Mutating a minibinder against a Bacillales DUF302 domain-containing protein

The target was a DUF302 domain-containing protein from Bacillales: MFAYTVETNQSVDEAVQALEQSLSNHKFGVLWKLDIPTKLMEKGIQLDQDFRVLEVCNPDVAKKVLTRNQKGGYFLPCKIVVYTSSETFKTEIGLLRPTELMGLIEDENLESIAEEAEKAMIQAIEEAK

The starting binder was: SNSDDEMFQFFFNRLFFAIMNGDFDGLTEDELEILKLFIEEMLEQLKGDEEGDEDFQEFREIMLPRLERREKEVEKRLKILEKKRSS

The two are predicted to dock like this:
Amino acid sequence: MFAYTVETNQSVDEAVQALEQSLSNHKFGVLWKLDIPTKLMEKGIQLDQDFRVLEVCNPDVAKKVLTRNQKGGYFLPCKIVVYTSSETFKTEIGLLRPTELMGLIEDENLESIAEEAEKAMIQAIEEAK
Amino acid sequence: SNSDDEMFQFFFNRLFFAIMNGDFDGLTEDELEILKLFIEEMLEQLKGDEEGDEDFQEFREIMLPRLERREKEVEKRLKILEKKRSS
Repeated sequence: MFAYTVETNQSVDEAVQALEQSLSNHKFGVLWKLDIPTKLMEKGIQLDQDFRVLEVCNPDVAKKVLTRNQKGGYFLPCKIVVYTSSETFKTEIGLLRPTELMGLIEDENLESIAEEAEKAMIQAIEEAK
Repeated sequence: SNSDDEMFQFFFNRLFFAIMNGDFDGLTEDELEILKLFIEEMLEQLKGDEEGDEDFQEFREIMLPRLERREKEVEKRLKILEKKRSS
């Protein structure tokens, strides 16, 4: 599985708010907040459970990635999902792991940068849950 | 469980990756319509007067024209598929 996932007792809205604060404390800004069910409903596609995509960026990390290998830009910005689990009906927070994605490029310098960023984002997720 | 896994893979492996790299090959007409919705929403949020610190201004300047090009490419592909259905 290429994602890091935790469960929380918060609502999706509460988890998103907590994430924005904890990510900011780790120098990650939320560039986009995408409300998937609401947007799909504009085309008549019903998705019954909450699903949010947060696109997050640390500008210093993004600069390091792009300076080392421009192909790293395919995986920027980093993505965090917040959704209601269909199995437990609790909120889950998932990070698409930068180390798994950057590993596809096979560049050791990118992998090191990705490891540091992933660690910071996992810590922010643990603080928010 | 299957629904959560399928949605996760769709958004991470196909839709958002395609937006960033411009690779729309193999996407269905329905997938392209969904992709267009999210490109439009991302453009709307990026053009809105959302303050962040100044560090995000450079990223915004890079991303805005990229997303506009993605939108145009998706529209072009949708027109081609529409012609195939009507012929």

All structures and binding outcomes described here were computed rather than measured.

The first variant changed binder aspartate 4 to proline, methionine 7 to tyrosine and phenylalanine 59 to leucine, which seemed to leave predicted affinity about where it was. Position 4 lost its hydrogen bond to target Ser86, and position 7 left target Leu47 and Phe51. Leu59 traded target Leu31 and Pro77 for Cys57 and Pro59. The starting binder remained the working design.

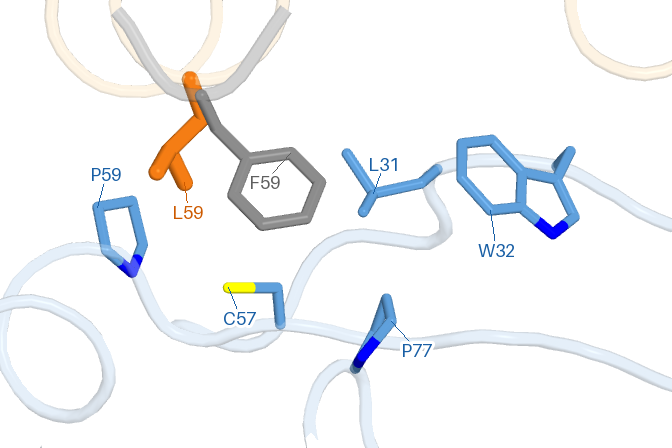
Phenylalanine 59 (gray) to leucine (orange), with target Leu31, Cys57, Pro59 and Pro77 in blue. Throughout, dashed lines are the polar contacts of just the one model drawn; a bond that most other predictions lack is treated as absent in the text.

Introduced together, phenylalanine 16 to leucine, aspartate 55 to methionine and phenylalanine 59 to alanine improved predicted binding. Leu16 kept target Lys79 but gave up Leu34 and Val53. Met55 added target Lys27 to its contact with Pro59, and Ala59 settled against target Cys57 and Pro59. Less bulk and charge may have helped the binder's third helix sit there. All three were kept.

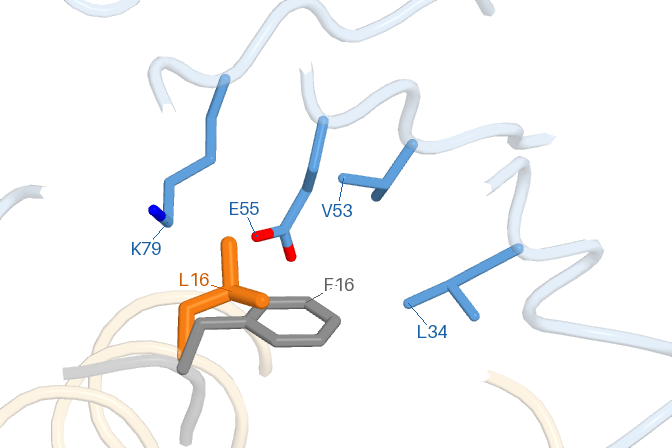
Phenylalanine 16 to leucine, near target Leu34, Val53 and Lys79.

After aspartate 4 to asparagine, phenylalanine 8 to aspartate and isoleucine 62 to valine, the modelled interface was plausibly less stable. Phe8 had rested against target Phe51 and Val81, a hydrophobic patch probably ill suited to a carboxylate. Neither Asp8 nor Asn4 held a steady contact, and Val62 only grazed the target. The variant was dropped.

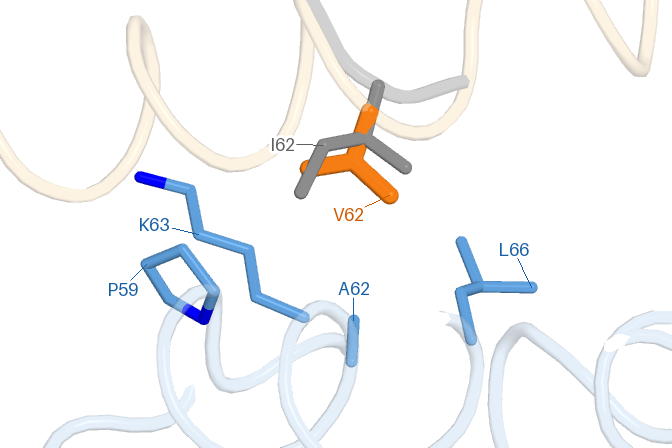
Isoleucine 62 to valine, near target Pro59, Ala62, Lys63 and Leu66.

Next came phenylalanine 56 to leucine and isoleucine 62 to leucine. Predicted affinity was maintained. Leu56 kept target Leu31 and added Gly29, while Leu62 preserved the contacts with target Pro59 and Lys63. The ring at 56 appeared dispensable, though neither mutation was adopted here.

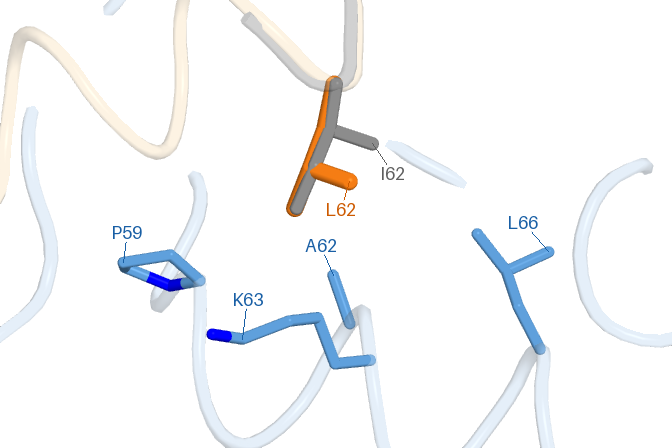
Isoleucine 62 to leucine, near target Pro59 and Lys63.

Changing phenylalanine 8 to leucine, glutamine 45 to methionine and glutamate 58 to arginine seemed to leave predicted affinity far lower, and the variant was discarded. The binder could not be placed reliably, so the cause was uncertain. Methionine could not supply Gln45's hydrogen bond to the target's Lys33 backbone, and arginine reversed a charge that had paired with target Lys63.

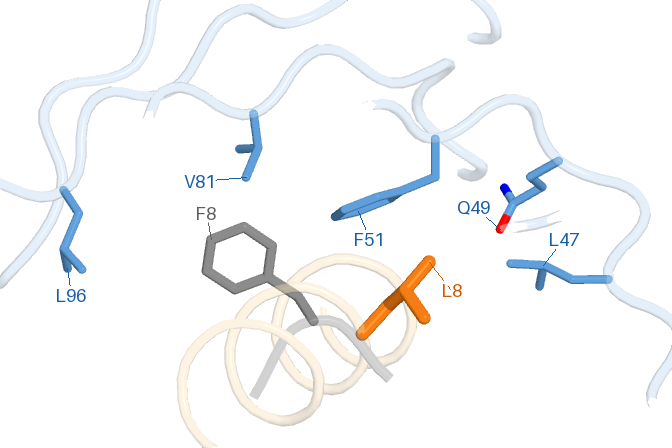
Phenylalanine 8 to leucine, with target Leu47, Phe51 and Val81.

In combination, phenylalanine 8 to isoleucine, methionine 42 to isoleucine and phenylalanine 56 to leucine were a computed improvement for binding. Ile42 stayed on target Trp32 and Leu34, and Leu56 reached beyond target Leu31 to Gly29 and Pro59. Ile8 left target Phe51 and Val81 and merely brushed Leu47 and Gln49, so the contacts explained the gain only partly. All three were carried forward.

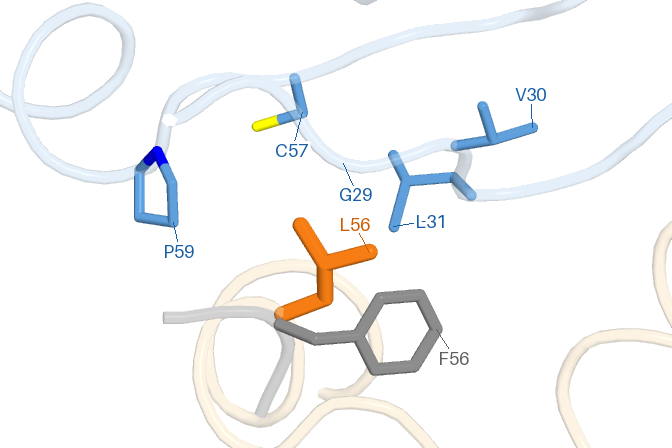
Phenylalanine 56 to leucine, near target Gly29, Leu31 and Pro59.

With asparagine 13 to isoleucine and leucine 67 to tyrosine, the modelled interface was plausibly more stable. Position 13 had no steady contact before or after. Leu67 had simply touched target Trp32, whereas Tyr67 lay against and hydrogen-bonded to both Trp32 and Glu55 of the target. A ring bearing a hydroxyl probably suited that partly polar surface. Both mutations joined the working design.

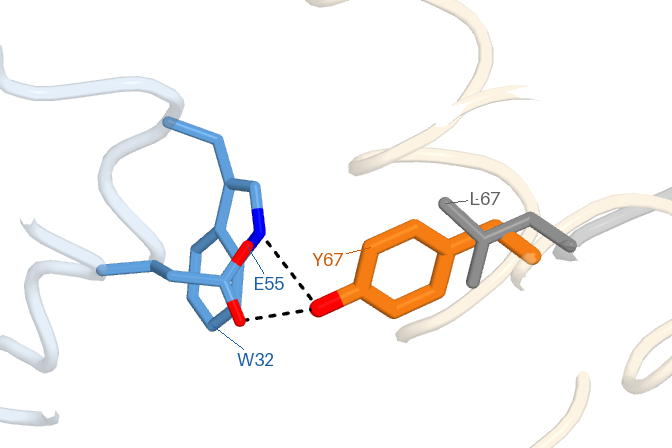
Leucine 67 to tyrosine, near target Trp32 and Glu55.

The next variant carried glutamine 9 to leucine, leucine 16 to phenylalanine and arginine 66 to leucine. Predicted affinity improved. Leu9 extended from target Phe51 to Val81 and Tyr83, and the restored Phe16 spread from target Val53 to Trp32, Leu34 and Lys79. Fuller coverage of these strands presumably outweighed losing Arg66's hydrogen bonds to the target backbone at Gly73 and Leu76. All three were retained.

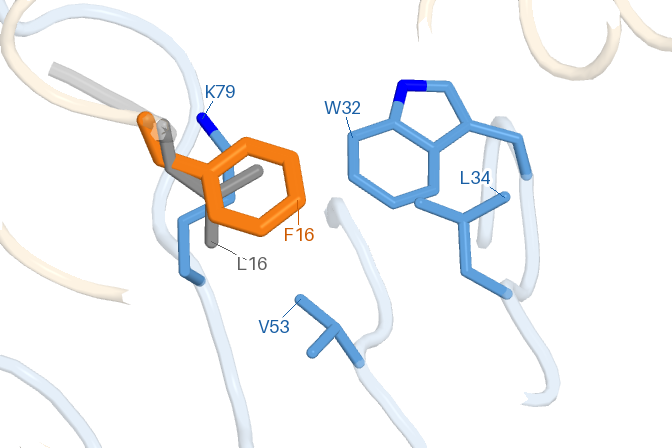
Leucine 16 to phenylalanine, near target Trp32, Leu34, Val53 and Lys79.

Mutating isoleucine 13 to valine, phenylalanine 17 to tyrosine and leucine 56 to tryptophan appeared to leave computed affinity much lower. Val13 added target Phe2, Tyr17 moved from target Phe75 to Leu104, and Trp56 gained no partner for its bulk. Perhaps more importantly, binder Phe16 lost target Trp32 and Leu34, and binder Gln45 lost its hydrogen bond. None was kept.

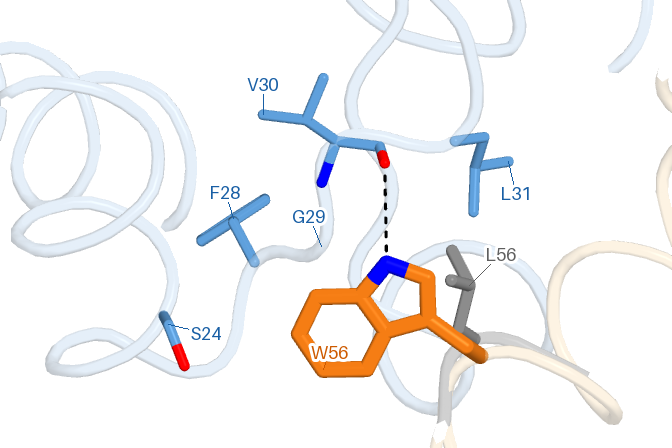
Leucine 56 to tryptophan, near target Phe28, Gly29 and Leu31.

Made together, isoleucine 13 to valine, phenylalanine 17 to lysine and glutamate 33 to threonine were a large setback for predicted binding and were dropped. Val13 swapped target Leu96 for Phe2, Lys17 moved to target Leu104, and Thr33 forfeited the salt bridge to target Lys43. Binder Phe16 again left target Trp32 and Leu34, casting suspicion on the shared Val13, although it was never tested alone.

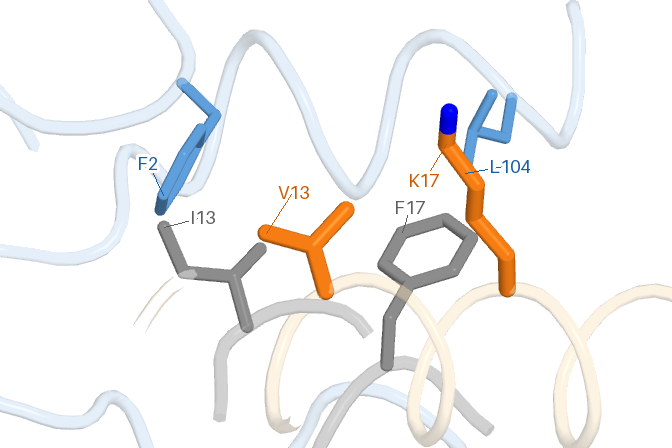
Isoleucine 13 to valine and phenylalanine 17 to lysine, with the old binder laid onto the new pose, near target Phe2 and Leu104.

After phenylalanine 12 to leucine, phenylalanine 17 to lysine and methionine 63 to glutamine, the predicted interface was plausibly more stable, and this became the working design. Leu12 kept target Ile36 and Phe51, Gln63 kept target Leu31 and Pro77, and Lys17 exchanged target Phe75 for Leu101. Binder Leu9 and Met20 picked up target Phe2 and Met102 respectively, perhaps offsetting Tyr67's lost hydrogen bond to target Trp32. Lys17 alone was therefore unlikely to explain the preceding setback.

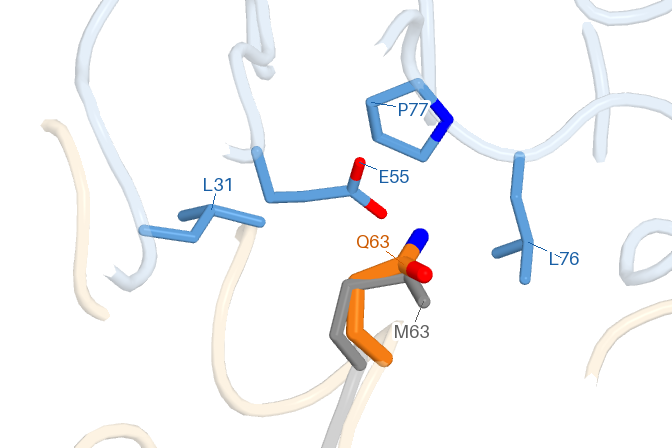
Methionine 63 to glutamine, near target Leu31 and Pro77.

Then came leucine 37 to isoleucine, isoleucine 62 to leucine and proline 65 to lysine. Predicted affinity worsened sharply, with no reliable binding arrangement to interpret. Leu37 had lain against target Glu42 and Lys43, while Pro65 had no steady partner. Since Leu62 had been tolerated earlier, the other mutations were likelier causes. The variant was set aside.

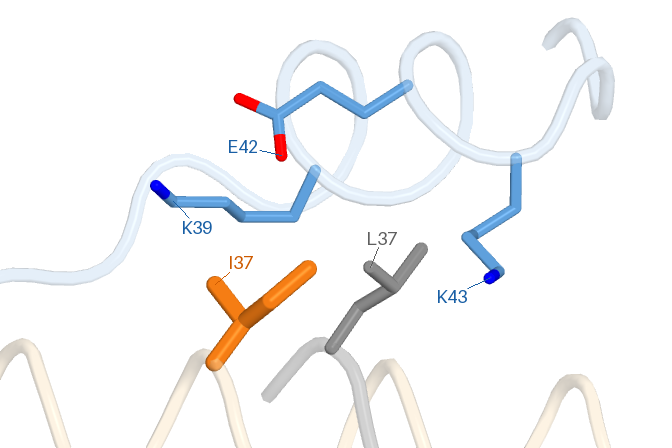
Leucine 37 to isoleucine, with target Lys39, Glu42 and Lys43.

Changing methionine 20 to isoleucine, methionine 55 to glycine and isoleucine 62 to leucine seemed to leave expected affinity about level. Ile20 kept target Met102 and added Phe75 and Leu101, but binder Gln63 lost target Pro77. Position 55 only skimmed target Pro59 either way, and Leu62 stayed on target Leu66. The working design stood.

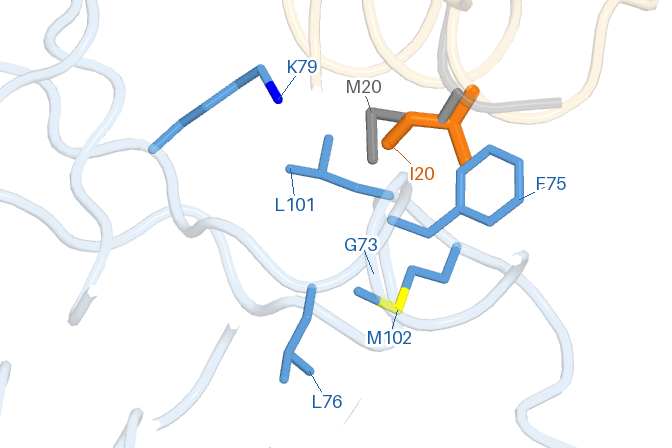
Methionine 20 to isoleucine, near target Phe75, Leu101 and Met102.

Introduced as a set, methionine 20 to isoleucine, aspartate 49 to phenylalanine and methionine 55 to glycine were neutral for predicted binding and were not adopted. This time Ile20 traded target Met102 for Leu101. Phe49, in a binder loop, engaged the target no more than the aspartate had, and Gly55 again gave up little.

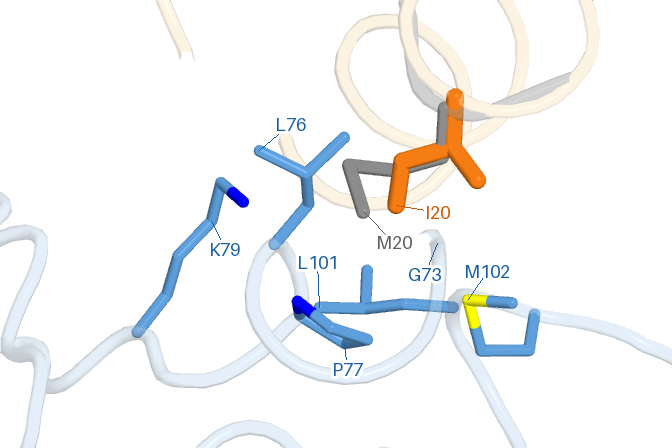
Methionine 20 to isoleucine, near target Pro77, Leu101 and Met102.

Following asparagine 2 to phenylalanine, glutamate 33 to aspartate and isoleucine 62 to valine, the modelled interface was plausibly as stable as before. Position 2 released target Glu87, which hydrogen-bonded to binder Ser3 instead. The shorter Asp33 touched target Lys43 without a salt bridge, suggesting that the bridge was not essential, and Val62 still met target Leu66. Nothing was carried forward.

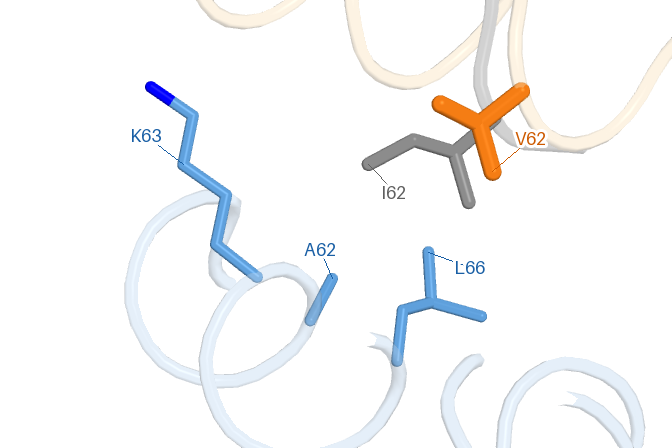
Isoleucine 62 to valine, near target Ala62, Lys63 and Leu66.

Another variant paired methionine 20 to isoleucine with glutamate 58 to alanine. Computed affinity was maintained. Ile20 again shifted to target Leu101, and Ala58 surrendered the salt bridge to target Lys63, apparently at little cost. The working design was unchanged.

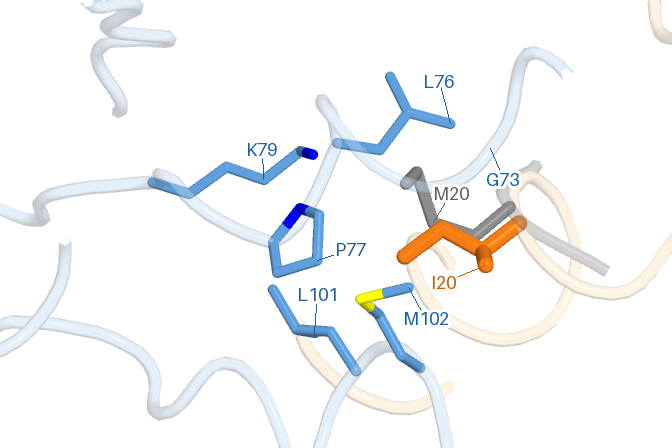
Methionine 20 to isoleucine, near target Leu76, Leu101 and Met102.

Mutating asparagine 2 to tyrosine, lysine 17 to leucine and isoleucine 42 to arginine seemed to leave predicted affinity far lower. Tyr2 lost target Glu87, and Leu17 moved from target Leu101 to Phe75. Arg42 formed a salt bridge with target Glu55 but abandoned Trp32 and Leu34, and binder Phe16 also lost target Trp32. The ion pair probably could not repay that hydrophobic loss. The variant was discarded.

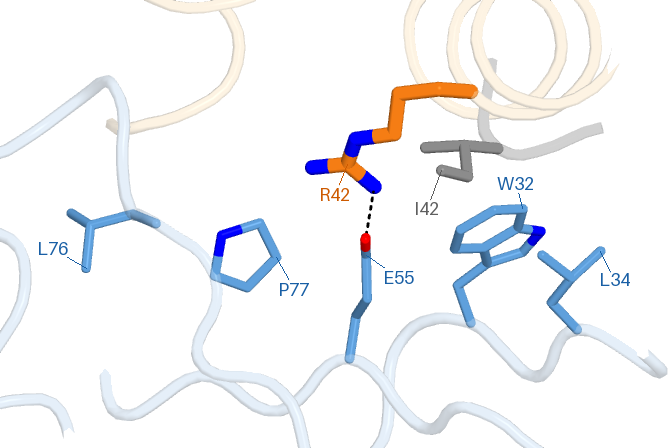
Isoleucine 42 to arginine, near target Trp32, Leu34 and Glu55.

The best design overall, predicted to bind far better than the start, was the one completed by Leu12, Lys17 and Gln63: SNSDDEMILFFLIRLFKAIMNGDFDGLTEDELEILKLFIEEILEQLKGDEEGDEMLQEAREIQLPLYERREKEVEKRLKILEKKRSS

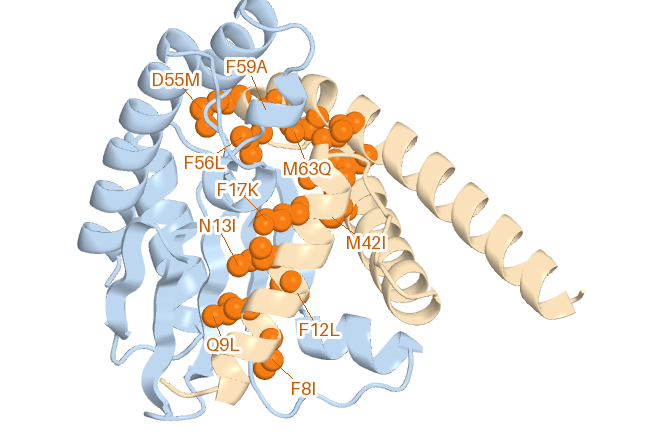
The final complex, with the target pale blue, the binder pale orange and side chains that differ from the start as orange spheres.

The predictions favored hydrophobic coverage of the target's strands. Binder Phe16, Phe38, Ile42 and Leu46 gathered around target Trp32 and Leu34, with Gln45 hydrogen-bonding to the intervening backbone. Aliphatic side chains at binder positions 8, 9 and 12 surrounded target Phe51, and Ile13 reached target Leu96 and Leu101. Binder Ile34 and Leu37 covered the target's Leu40 to Ile45 stretch, while the third helix did well with modestly sized Leu56, Ala59 and Gln63. Salt bridges from binder positions 33 and 58 looked expendable, and positions 20, 55 and 62 tolerated substitution.

Because mutations came in groups, individual effects remained inferences. With that caution, the predictions favored avoiding charge at binder positions 8 and 42, valine at 13, tryptophan at 56, and changes that broke Gln45's hydrogen bond or drew the Phe16 ring away from target Trp32.